Researcher: The surface my nanobody covers is a mostly greasy patch where a helix lies beside several strands, with arginines among the leucines and strand backbone open to hydrogen bonding. It belongs to a bacterial Fe2OG dioxygenase domain-containing protein, and the chain I have may be only one domain of it. Both chains are numbered straight along the sequences given here, so the nanobody does not follow an antibody numbering scheme.

Target sequence: MASALSACGRGRSLAERLAEAEVFSRPPDQLIVHEYEPGQGISAHVDAPAFGSVIASLSLGSAVEVELRWRELRVQRLIAPGSLLILSGLARSRFTHAIPARKSDPLPEGGRQQRGRRVSLTFRTVTR

Starting nanobody: QVQLQESGGGLVQPGGSLRLSCAASGRTSKIDPMGWFRQAPGKGREFVASINWLLDSTDYTDSVKGRFTISRDNAKNTMYLQMNNLKPEDTATYYCARGEDPSARFTESTVDHWGQGTQVTVSS

Predicted starting complex, target first:
């Protein structure tokens, strides 16, 4: 988490790495940092059309469940720390995404995983 | 279609070293999760090591920490596993592994592409 940012001794920013990896066609020009405590979430939404066709969110710290919904379709995904969630296509343009406001998430194998402090780094491009 | 080719396996004495290589071809992304698994005779395939290109972070199963080092060479699209101080219990077929979902935990069930495996035998 913090060590990943300090490891930028190779001289490339995360935005530049995301473009190098072709997640974005050019380095994203907006970064939004959110910090979440257990129990905090974000309501279902679709990011404004003024942002580009791809949104990427790097999760640090703790796992969290993300919910994606469109019409009768519902997808839940437990997002691991250190992972990159990429929203493109219908996931970007049609599905809402949310983090339920709760202190734990169900595990696929049963039981629950308690949330800890989480930081998300959300990268977007700004269109005009 | 992604193809993974391991090399560098062989027979080595206890305490010795080997370096495994995994060359990838086909359509790959630098953000693909990747790492190594191994399978000893009569056992299931177990996680050994993984590397996260975006964060430059690594993860290892407990039994290899301090002895094995995973790394990559982006220019050659090649991943490595340096194995030092090898023990008889490290004897296994080693598999290069790559996933397509960077949001998923890297586990045997989330791996999308496997190499054919390379044999490592640690014996006197």
């Amino acid at each position: 988490m913090a060590s990943a940012l300090s490891a930028c001794g190779r001289g490339r920013s995360l935005a530049e790495r995301l473009a190098e990896a072709e997640v974005f066609s050019r380095p994203p020009d907006q970064l939004i940092v959110h910090e979440y405590e257990p129990g905090q979430g974000i309501s279902a939404h679709v990011d404004a059309p003024a942002f580009g066709s791809v949104i990427a969110s790097l999760s640090l710290g703790s796992a969290v469940e993300v919910e994606l919904r469109w019409r009768e379709l519902r997808v839940q995904r437990l997002i691991a720390p250190g992972s990159l969630l990429i929203l493109s296509g219908l996931a970007r343009s049609r599905f809402t995404h949310a983090i339920p406001a709760r202190k734990s998430d169900p595990l696929p194998e049963g039981g629950r995983q308690q949330r800890g402090r989480r930081v998300s780094l959300t990268f977007r491009t700004v269109t005009r | 279609q992604v193809q993974l080719q391991e090399s560098g396996g062989g027979l080595v004495q206890p305490g010795g070293s080997l370096r495994l290589s995994c060359a990838a071809s086909g359509r790959t992304s630098k953000i693909d999760p990747m790492g190594w698994f191994r399978q000893a005779p009569g056992k299931g395939r177990e996680f050994v090591a993984s590397i996260n290109w975006l964060l430059d972070s690594t993860d290892y199963t407990d039994s290899v920490k301090g002895r094995f080092t995973i790394s990559r060479d982006n220019a050659k699209n090649t991943m490595y596993l340096q194995m030092n101080n090898l023990k008889p219990e490290d004897t296994a077929t080693y598999y290069c592994a790559r996933g397509e979902d960077p949001s998923a935990r890297f586990t045997e069930s989330t791996v999308d592409h496997w190499g054919q495996g390379t044999q490592v035998t640690v014996s006197s």

Where does the starting design hold on?

Modeller: Mostly through its second and third binding loops, CDR2 and CDR3. In CDR2, the binder's Leu54 sits among the target's Leu14, Arg17, Leu18, Leu58 and Leu84, Trp53 covers Arg17, Glu20 and Ala21, and the Asn52 side chain hydrogen-bonds to the backbone of Gly82. In CDR3, Asp101 forms a salt bridge with Arg77, while Pro102 and Ser103 pair backbone to backbone with Leu84. From CDR1, Lys30 forms a salt bridge with Glu20. Structures and binding effects alike come from a prediction model's scoring of the interface; nothing here is measured.

Researcher: Explain how S29R together with N52Y, in CDR1 and CDR2, changes binding to the target.

Modeller: The pair is predicted to boost it, so both substitutions enter the running best. Asn52's hydrogen bond to Gly82 gives way to a tyrosine ring lying against Ala80, Gly82 and Ser83. Ser29 only grazes Ala21, and Arg29 finds no lasting partner. The broad aromatic ring probably suits this small-residue stretch, but the two changes are not separated, so neither earns sole credit.

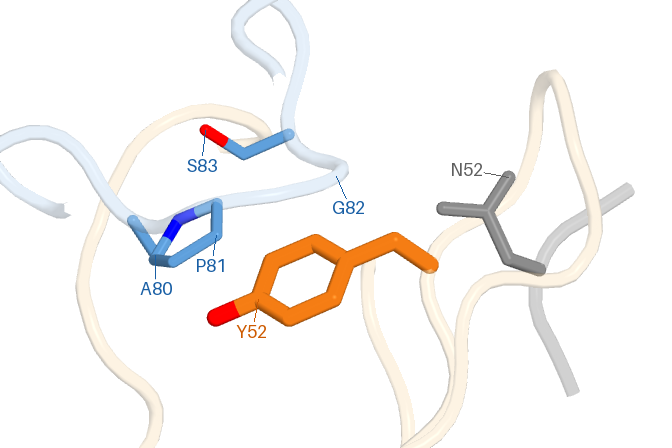
N52Y beside the target's Ala80, Pro81, Gly82 and Ser83, with the old side chain in gray, the new one in orange and target residues in blue. Only one of the repeated predictions is pictured each time, with dashes for its possible hydrogen bonds; the text goes by what most predictions agree on, which may be fewer bonds.

Researcher: Suppose D101L is introduced into CDR3 of that design. What happens to its binding?

Modeller: It likely weakens by a large margin, according to the prediction, and the running best stays. Asp101 lies close to the target's Arg77, though in this model the contact is slight. Leu101 only brushes Leu84 instead, and the whole pose shifts. The likely reason is charge: leucine cannot offer Arg77 a negative partner.

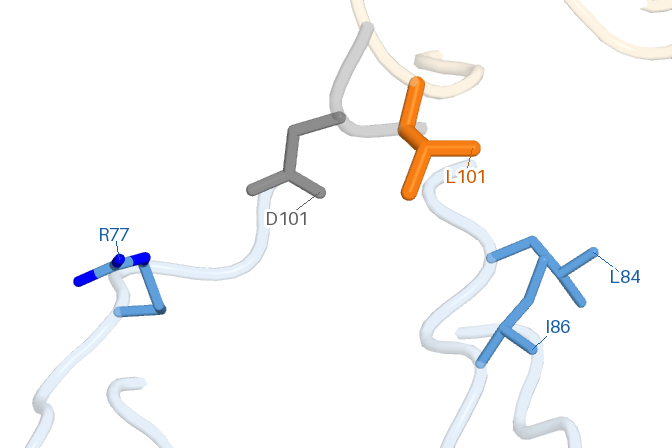
D101L beside the target's Arg77, Leu84 and Ile86.

Researcher: Should I expect L54N with P102I to boost binding?

Modeller: No, expect a steep decline in the computed ranking; neither is kept. Leu54 fills a greasy spot between Leu14, Leu18 and Leu58, and also touches Arg17. Pro102 shares a backbone hydrogen bond with Leu84. The model offers no reliable placement for the variant, so its new contacts cannot be read. Polar Asn54 probably fits poorly among those leucines, but the share owed to each substitution is unknown.

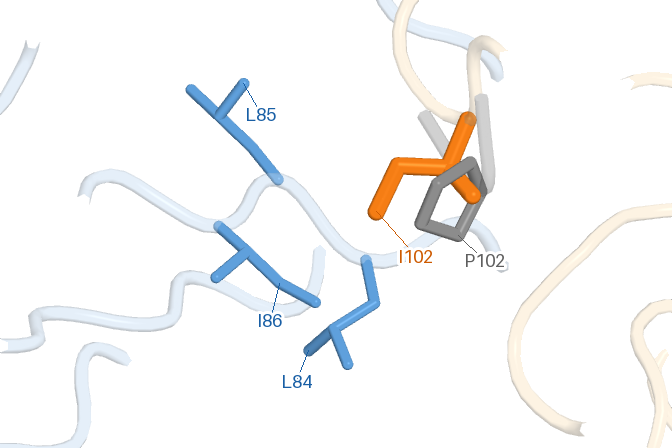
P102I, laid onto the earlier design's pose, beside the target's Leu84, Leu85 and Ile86.

Researcher: In your view, does Y52S combined with P102V make the binder stick better to the target?

Modeller: No, it makes predicted binding much worse, and the running best is unchanged. Before the change, Tyr52 covers Ala80, Gly82 and Ser83, and Pro102 pairs with Leu84 through the backbone. Again the variant has no trustworthy pose. Serine is too small to replace the tyrosine ring, which may account for part of the loss; the effect of Val102 cannot be isolated.

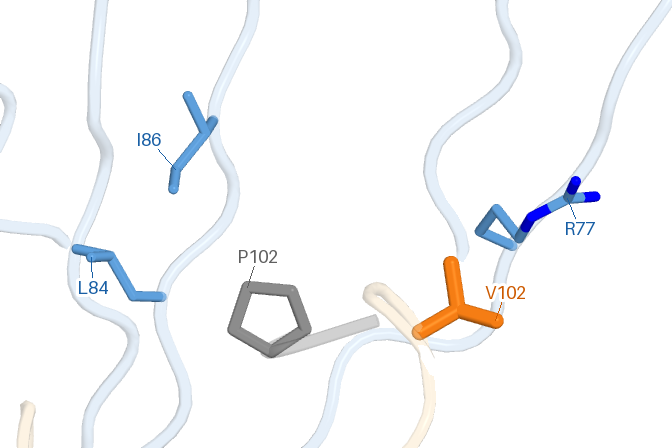
P102V, laid onto the earlier design's pose, beside the target's Arg77, Leu84 and Ile86.

Researcher: What is the net effect on binding when the running best is altered to give the Y52R, S103G variant?

Modeller: A large net loss in predicted binding, so both are dropped. Arg52 still lies on Gly82 and Ser83 but leaves Ala80. Ser103 starts with contacts to Ile79 and Leu85 and backbone hydrogen bonds to Ala80, Ser83 and Leu84; Gly103 keeps only the one with Leu84. Nearby, Leu54 also lets go of Arg17. Glycine's lack of a side chain plausibly costs contact here, though Arg52 may contribute too.

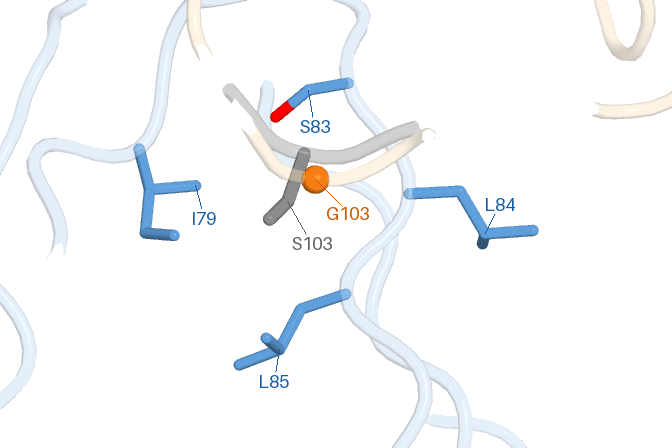
S103G beside the target's Ile79, Ser83, Leu84 and Leu85.

Researcher: Explain how P102E with A104I, both in CDR3, changes binding.

Modeller: It is predicted to erode binding severely, and neither substitution is carried forward. Pro102 pairs with the backbone of Leu84, while Ala104 lightly touches Leu78 and Ala80. The model cannot settle where the new side chains go. A charged glutamate near Leu84 and Ile86 is a plausible problem, but the added bulk of Ile104 could matter as well.

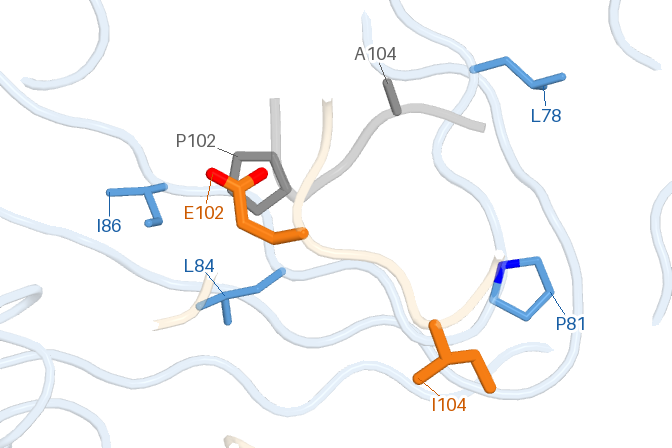
P102E and A104I beside the target's Leu78, Pro81, Leu84 and Ile86.

Researcher: Suppose Y52M and P102L are introduced together. What would happen?

Modeller: Binding would probably weaken greatly, by the model's estimate; the running best stands. Tyr52 gives up its place over Ala80, Gly82 and Ser83, and Pro102 its place beside Leu84, with no dependable pose to show what replaces them. Methionine is greasy and fairly large but not aromatic, so losing the ring may hurt. The pairing with P102L leaves that unproven.

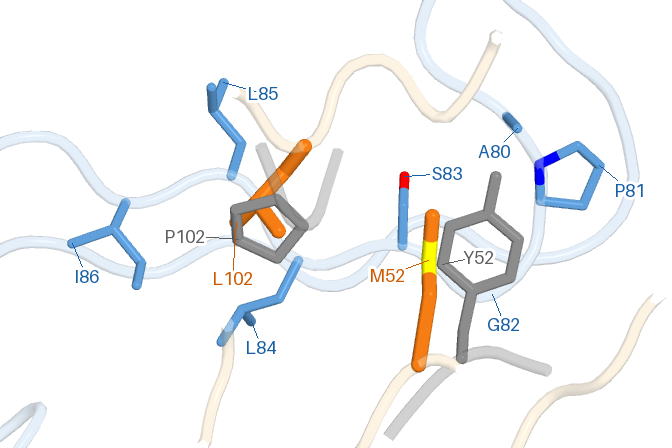
Y52M and P102L beside the target's Ala80 to Ile86 stretch, including Gly82 and Leu84.

Researcher: Should I expect I31D with L55V, in CDR1 and CDR2, to boost binding?

Modeller: No, expect a decline, a plain one in the predictions, and both are set aside. Ile31 lightly touches Ala21, Val23 and Ile86, and Leu55 rests on Leu58. In the variant the nanobody adopts a different pose: Asp31 grazes Leu5 and Ser6, while Val55 sits against Gln30, Phe51 and Val126. With the binding site itself changed, these contacts do not reveal which substitution is responsible.

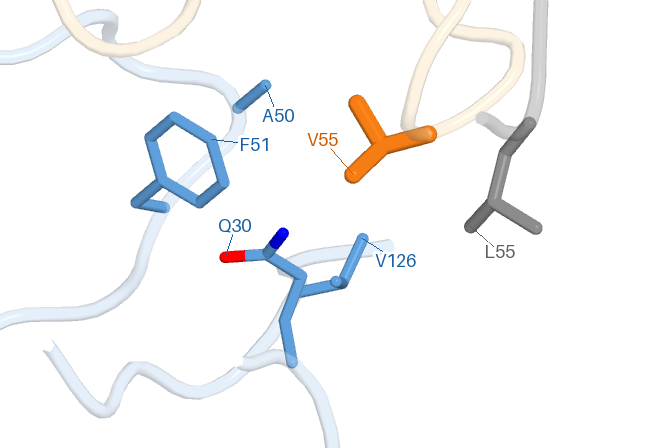
L55V beside the target's Gln30, Ala50, Phe51 and Val126, with the old binder laid onto the new pose.

Researcher: Does L54I with L55F make the binder stick better, in your view?

Modeller: No, the model expects much poorer binding, and the running best keeps both leucines. Ile54 holds on to Leu14 and Leu58 but loses Arg17 and Leu18. Phe55 reaches further than Leu55 did, touching Ala7, Leu14, Leu58 and Leu60. The extra contact at 55 evidently does not rescue the pair; the larger ring may disturb the fit, though the contacts do not prove it.

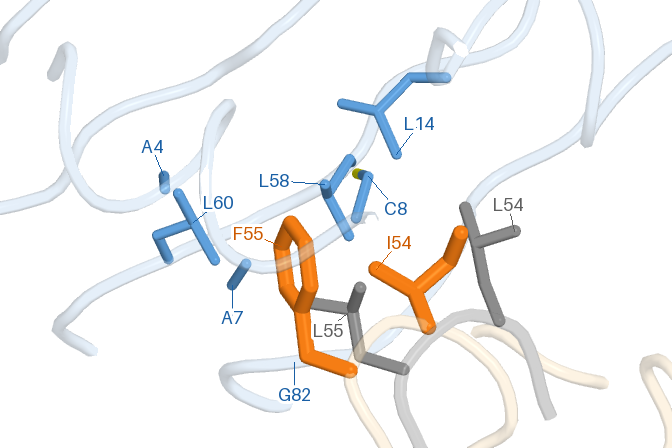
L54I and L55F beside target residues including Leu14, Leu58 and Leu60.

Researcher: What is the net effect of altering the running best by Y52D alone?

Modeller: A large net loss in predicted binding, and this time position 52 is isolated. Tyr52's contacts with Ala80, Gly82 and Ser83 shrink to a faint touch on Gly82. Asp56 gains a salt bridge with Arg17, but Leu54 leaves Arg17, Ser57 leaves Gly82, and Arg105 loses its salt bridge with Glu109. A short, charged side chain probably cannot replace the surface the ring covers. Tyr52 stays.

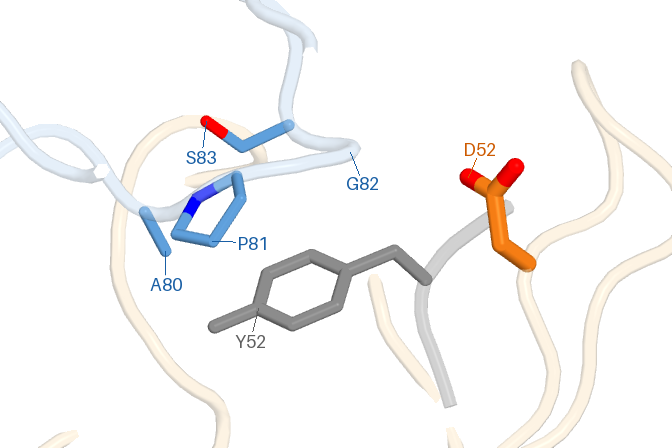
Y52D beside the target's Ala80, Pro81, Gly82 and Ser83.

Researcher: Explain how L54E with P102L changes binding.

Modeller: It erodes binding heavily, as predicted, so neither is adopted. Leu54 is the residue set among Leu14, Arg17, Leu18 and Leu58, and Pro102 the one paired with Leu84's backbone. The variant's position is too uncertain to list new contacts. Placing a charged glutamate among leucines is the likelier fault, even with Arg17 nearby, but Leu102 is not cleared.

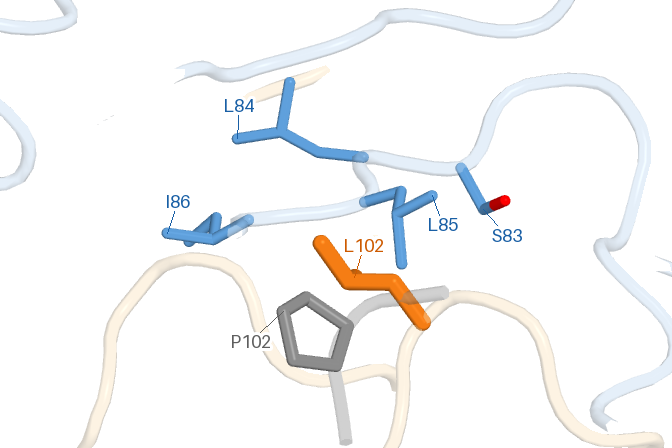
P102L, laid onto the earlier design's pose, beside the target's Ser83, Leu84, Leu85 and Ile86.

Researcher: Suppose S103I is introduced on its own. What happens to binding?

Modeller: It would probably weaken sharply, the predictions say, and Ser103 remains. Ile103 actually touches more side chains: Arg77 and Ser83 as well as Ile79 and Leu85. Yet it keeps only the backbone hydrogen bond with Ala80, losing those to Ser83 and Leu84, and neighbouring Pro102 loses its own with Leu84. The extra bulk probably disturbs the backbone pairing, which would make added greasy contact a poor trade.

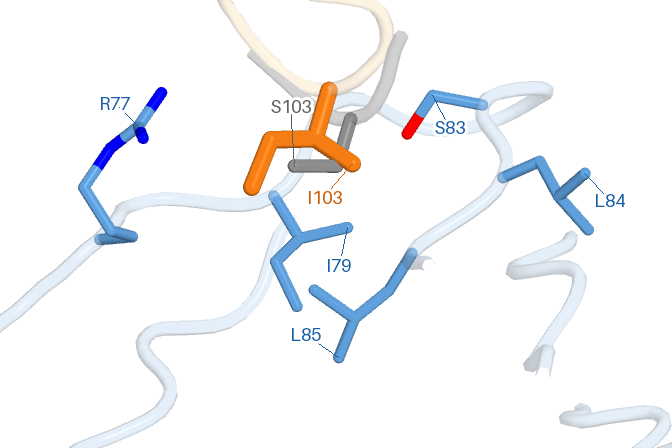
S103I beside the target's Arg77, Ile79, Ser83, Leu84 and Leu85.

Researcher: Should I expect L54Y with S103F to boost binding?

Modeller: No, expect a marked decline in modelled binding; both are discarded. Leu54 occupies the leucine-lined spot and Ser103 the tight backbone pairing with Ala80, Ser83 and Leu84. No reliable pose emerges for the two aromatic replacements. Both are much larger than what they replace, so crowding is a reasonable suspicion, without a way to divide the blame.

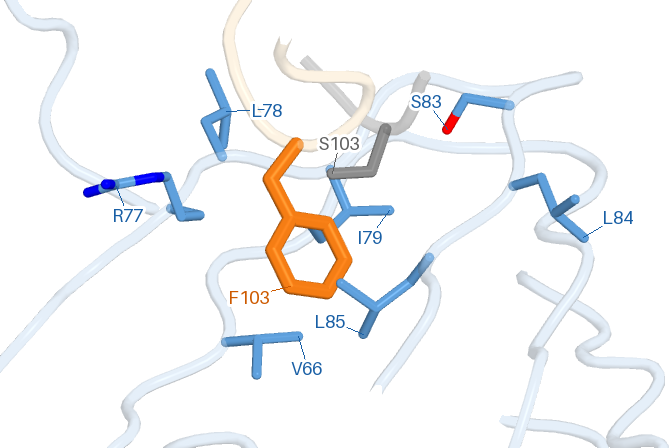
S103F, laid onto the earlier design's pose, beside target residues including Arg77, Ile79, Leu84 and Leu85.

Researcher: In your view, does W53F with P102T make the binder stick better?

Modeller: Yes, predicted binding improves, and both join the running best. Phe53 keeps Ala21 and Leu84 but gives up Trp53's contacts with Arg17 and Leu18. Thr102 replaces proline's backbone pairing with a side-chain hydrogen bond to the backbone of Leu84, and also touches Ile86. Ser57 gains a hydrogen bond to Gly82's backbone, while Tyr52 leaves Gly82 and Ser103 loses its bond with Leu84. Threonine's ability to be both polar and greasy may help, but the credit belongs to the pair.

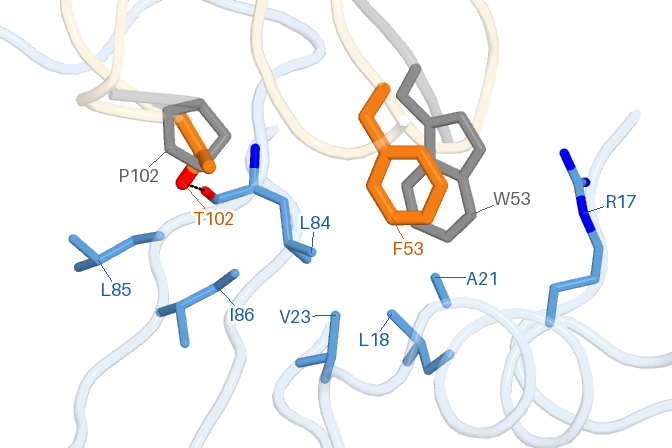
W53F and P102T beside target residues including Arg17, Ala21, Leu84 and Ile86.

Researcher: What is the net effect when this new running best is altered to give D101Q?

Modeller: A large net loss, again as a prediction, so the aspartate stays. In the current model Asp101 forms a clear salt bridge with Arg77. Glutamine is polar but neutral, so it cannot form one, which is the probable reason. The variant's own pose is too unsure to say more.

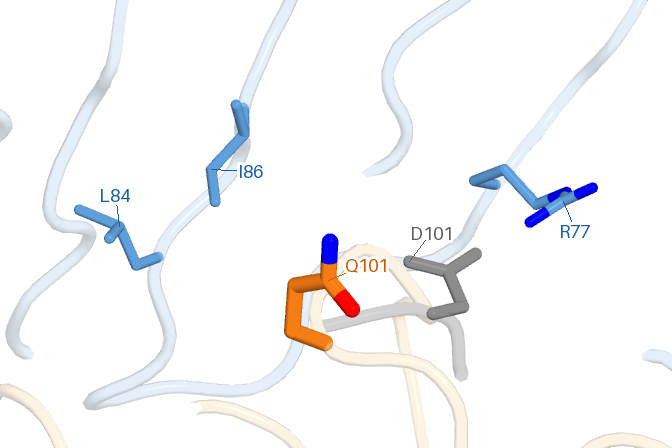
D101Q, laid onto the earlier design's pose, beside the target's Arg77, Leu84 and Ile86.

Researcher: Explain how T102A with S103A changes binding.

Modeller: It is predicted to erode binding, plainly rather than drastically, and neither is kept. Ala102 pairs with and touches Leu84, but Thr102's side-chain hydrogen bond and its contact with Ile86 are gone. Ala103 still meets Ile79 and Leu85, swapping backbone bonds to Ala80 and Ser83 for one with Leu84. Elsewhere, Ser57 loses its hydrogen bond to Gly82, and Arg105 its backbone pairing with Leu78. Removing two hydroxyls probably costs polar anchoring, though the two positions are not separated.

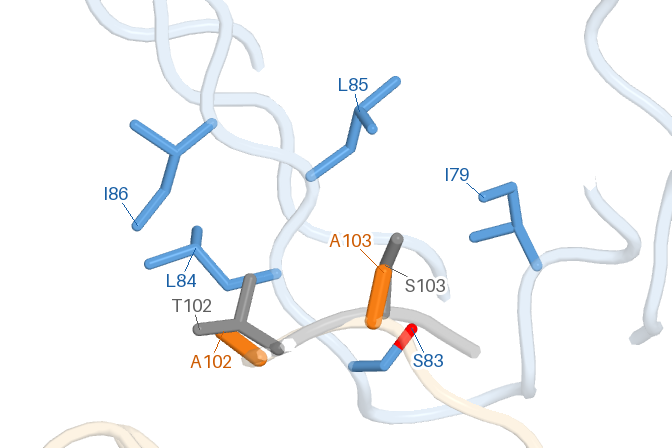
T102A and S103A beside the target's Ile79, Ser83, Leu84, Leu85 and Ile86.

Researcher: Suppose R105Y is introduced into CDR3. What would happen to binding?

Modeller: It would likely improve, according to the model, and Tyr105 joins the running best. Arg105 has a salt bridge with Glu109, contact with Leu78 and a backbone pairing with Leu78. Tyr105 keeps the pairing, gives up the salt bridge, spreads over Ala63, Leu78, Ala80 and Leu107, and hydrogen-bonds to Gln113. The binder's Thr107 and Ser109 now hydrogen-bond to Glu109, although Ser103 loses its bond to Ser83. A ring with a polar end probably suits this greasy pocket edged by glutamine. As the only substitution, it owns the gain.

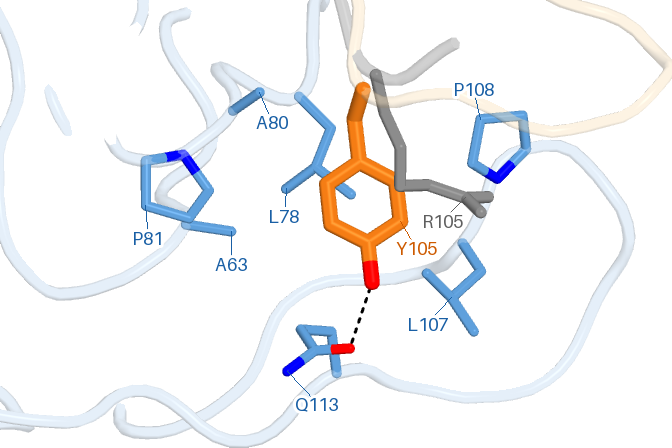
R105Y beside target residues including Ala63, Leu78, Leu107 and Gln113.

Researcher: Should I expect L54I with D101G to boost binding?

Modeller: No, expect a steep decline in the predictions, and the running best is unaltered. Ile54 keeps every listed contact of Leu54: Leu14, Leu18, Leu58 and the backbone hydrogen bond to Arg17. Gly101, however, has no steady contact where Asp101 had its salt bridge with Arg77. Ser57 also loses its bond to Gly82, and Thr110 its contact with Pro108. Loss of the charge looks the likelier cause, but the pair does not prove it.

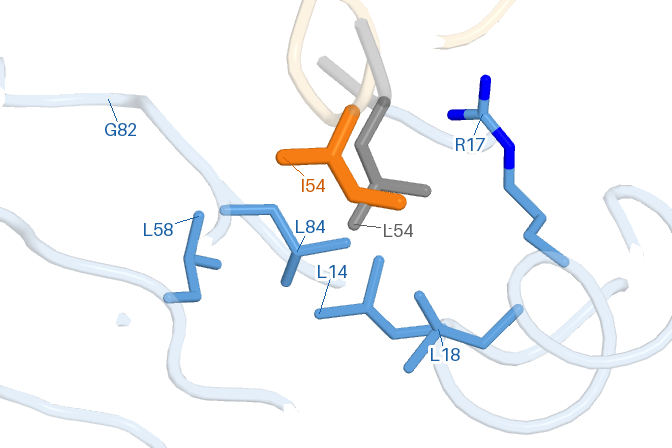
L54I beside target residues including Leu14, Arg17, Leu18 and Leu58.

Researcher: Which design stands as the overall best, then?

Modeller: The one carrying S29R, N52Y, W53F, P102T and R105Y. Its binding is predicted to be far better than the starting design's, with a confidently modelled interface. Whether it binds in reality is unknown.

Final nanobody: QVQLQESGGGLVQPGGSLRLSCAASGRTRKIDPMGWFRQAPGKGREFVASIYFLLDSTDYTDSVKGRFTISRDNAKNTMYLQMNNLKPEDTATYYCARGEDTSAYFTESTVDHWGQGTQVTVSS

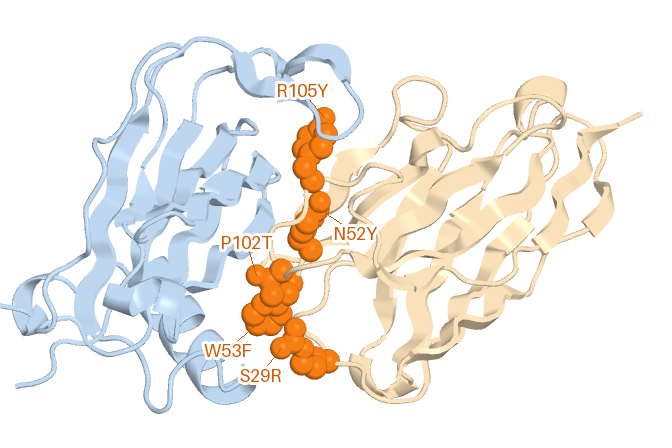
The whole final complex, with the target in pale blue, the binder in pale orange and the side chains changed from the start as orange spheres.

Researcher: So what does this target want from a binder?

Modeller: The predictions favor a negative charge at binder position 101, facing the target's Arg77. Leucine and glutamine each fail there alone, and glycine fails in a pair, so keep aspartate. At 105 they favor tyrosine, which covers Ala63, Leu78, Ala80 and Leu107 and reaches Gln113.

At 52, a tyrosine ring over Ala80 and Ser83 is favored. Aspartate alone does badly, and serine, arginine and methionine do badly in pairs. At 54, leucine suits the spot between Leu14, Leu18 and Leu58. Asparagine, glutamate and tyrosine all sit in losing pairs, as does isoleucine twice, but none is tested alone.

At 103, keep a small serine, whose backbone pairs with the target strand. Isoleucine fails alone despite more contact; glycine, alanine and phenylalanine fail only in company. At 102, threonine beside Leu84 and Ile86 is the best supported choice, though it arrives with Phe53, so the benefit of each remains open. Leucine at 55 is also the safer choice, since valine and phenylalanine both appear in losing pairs.

The broader lesson is to match charge to Arg77, greasy shape to the leucines and compact residues to the backbone pairing. Avoid trading any of these for sheer bulk: more contact does not always mean better predicted binding.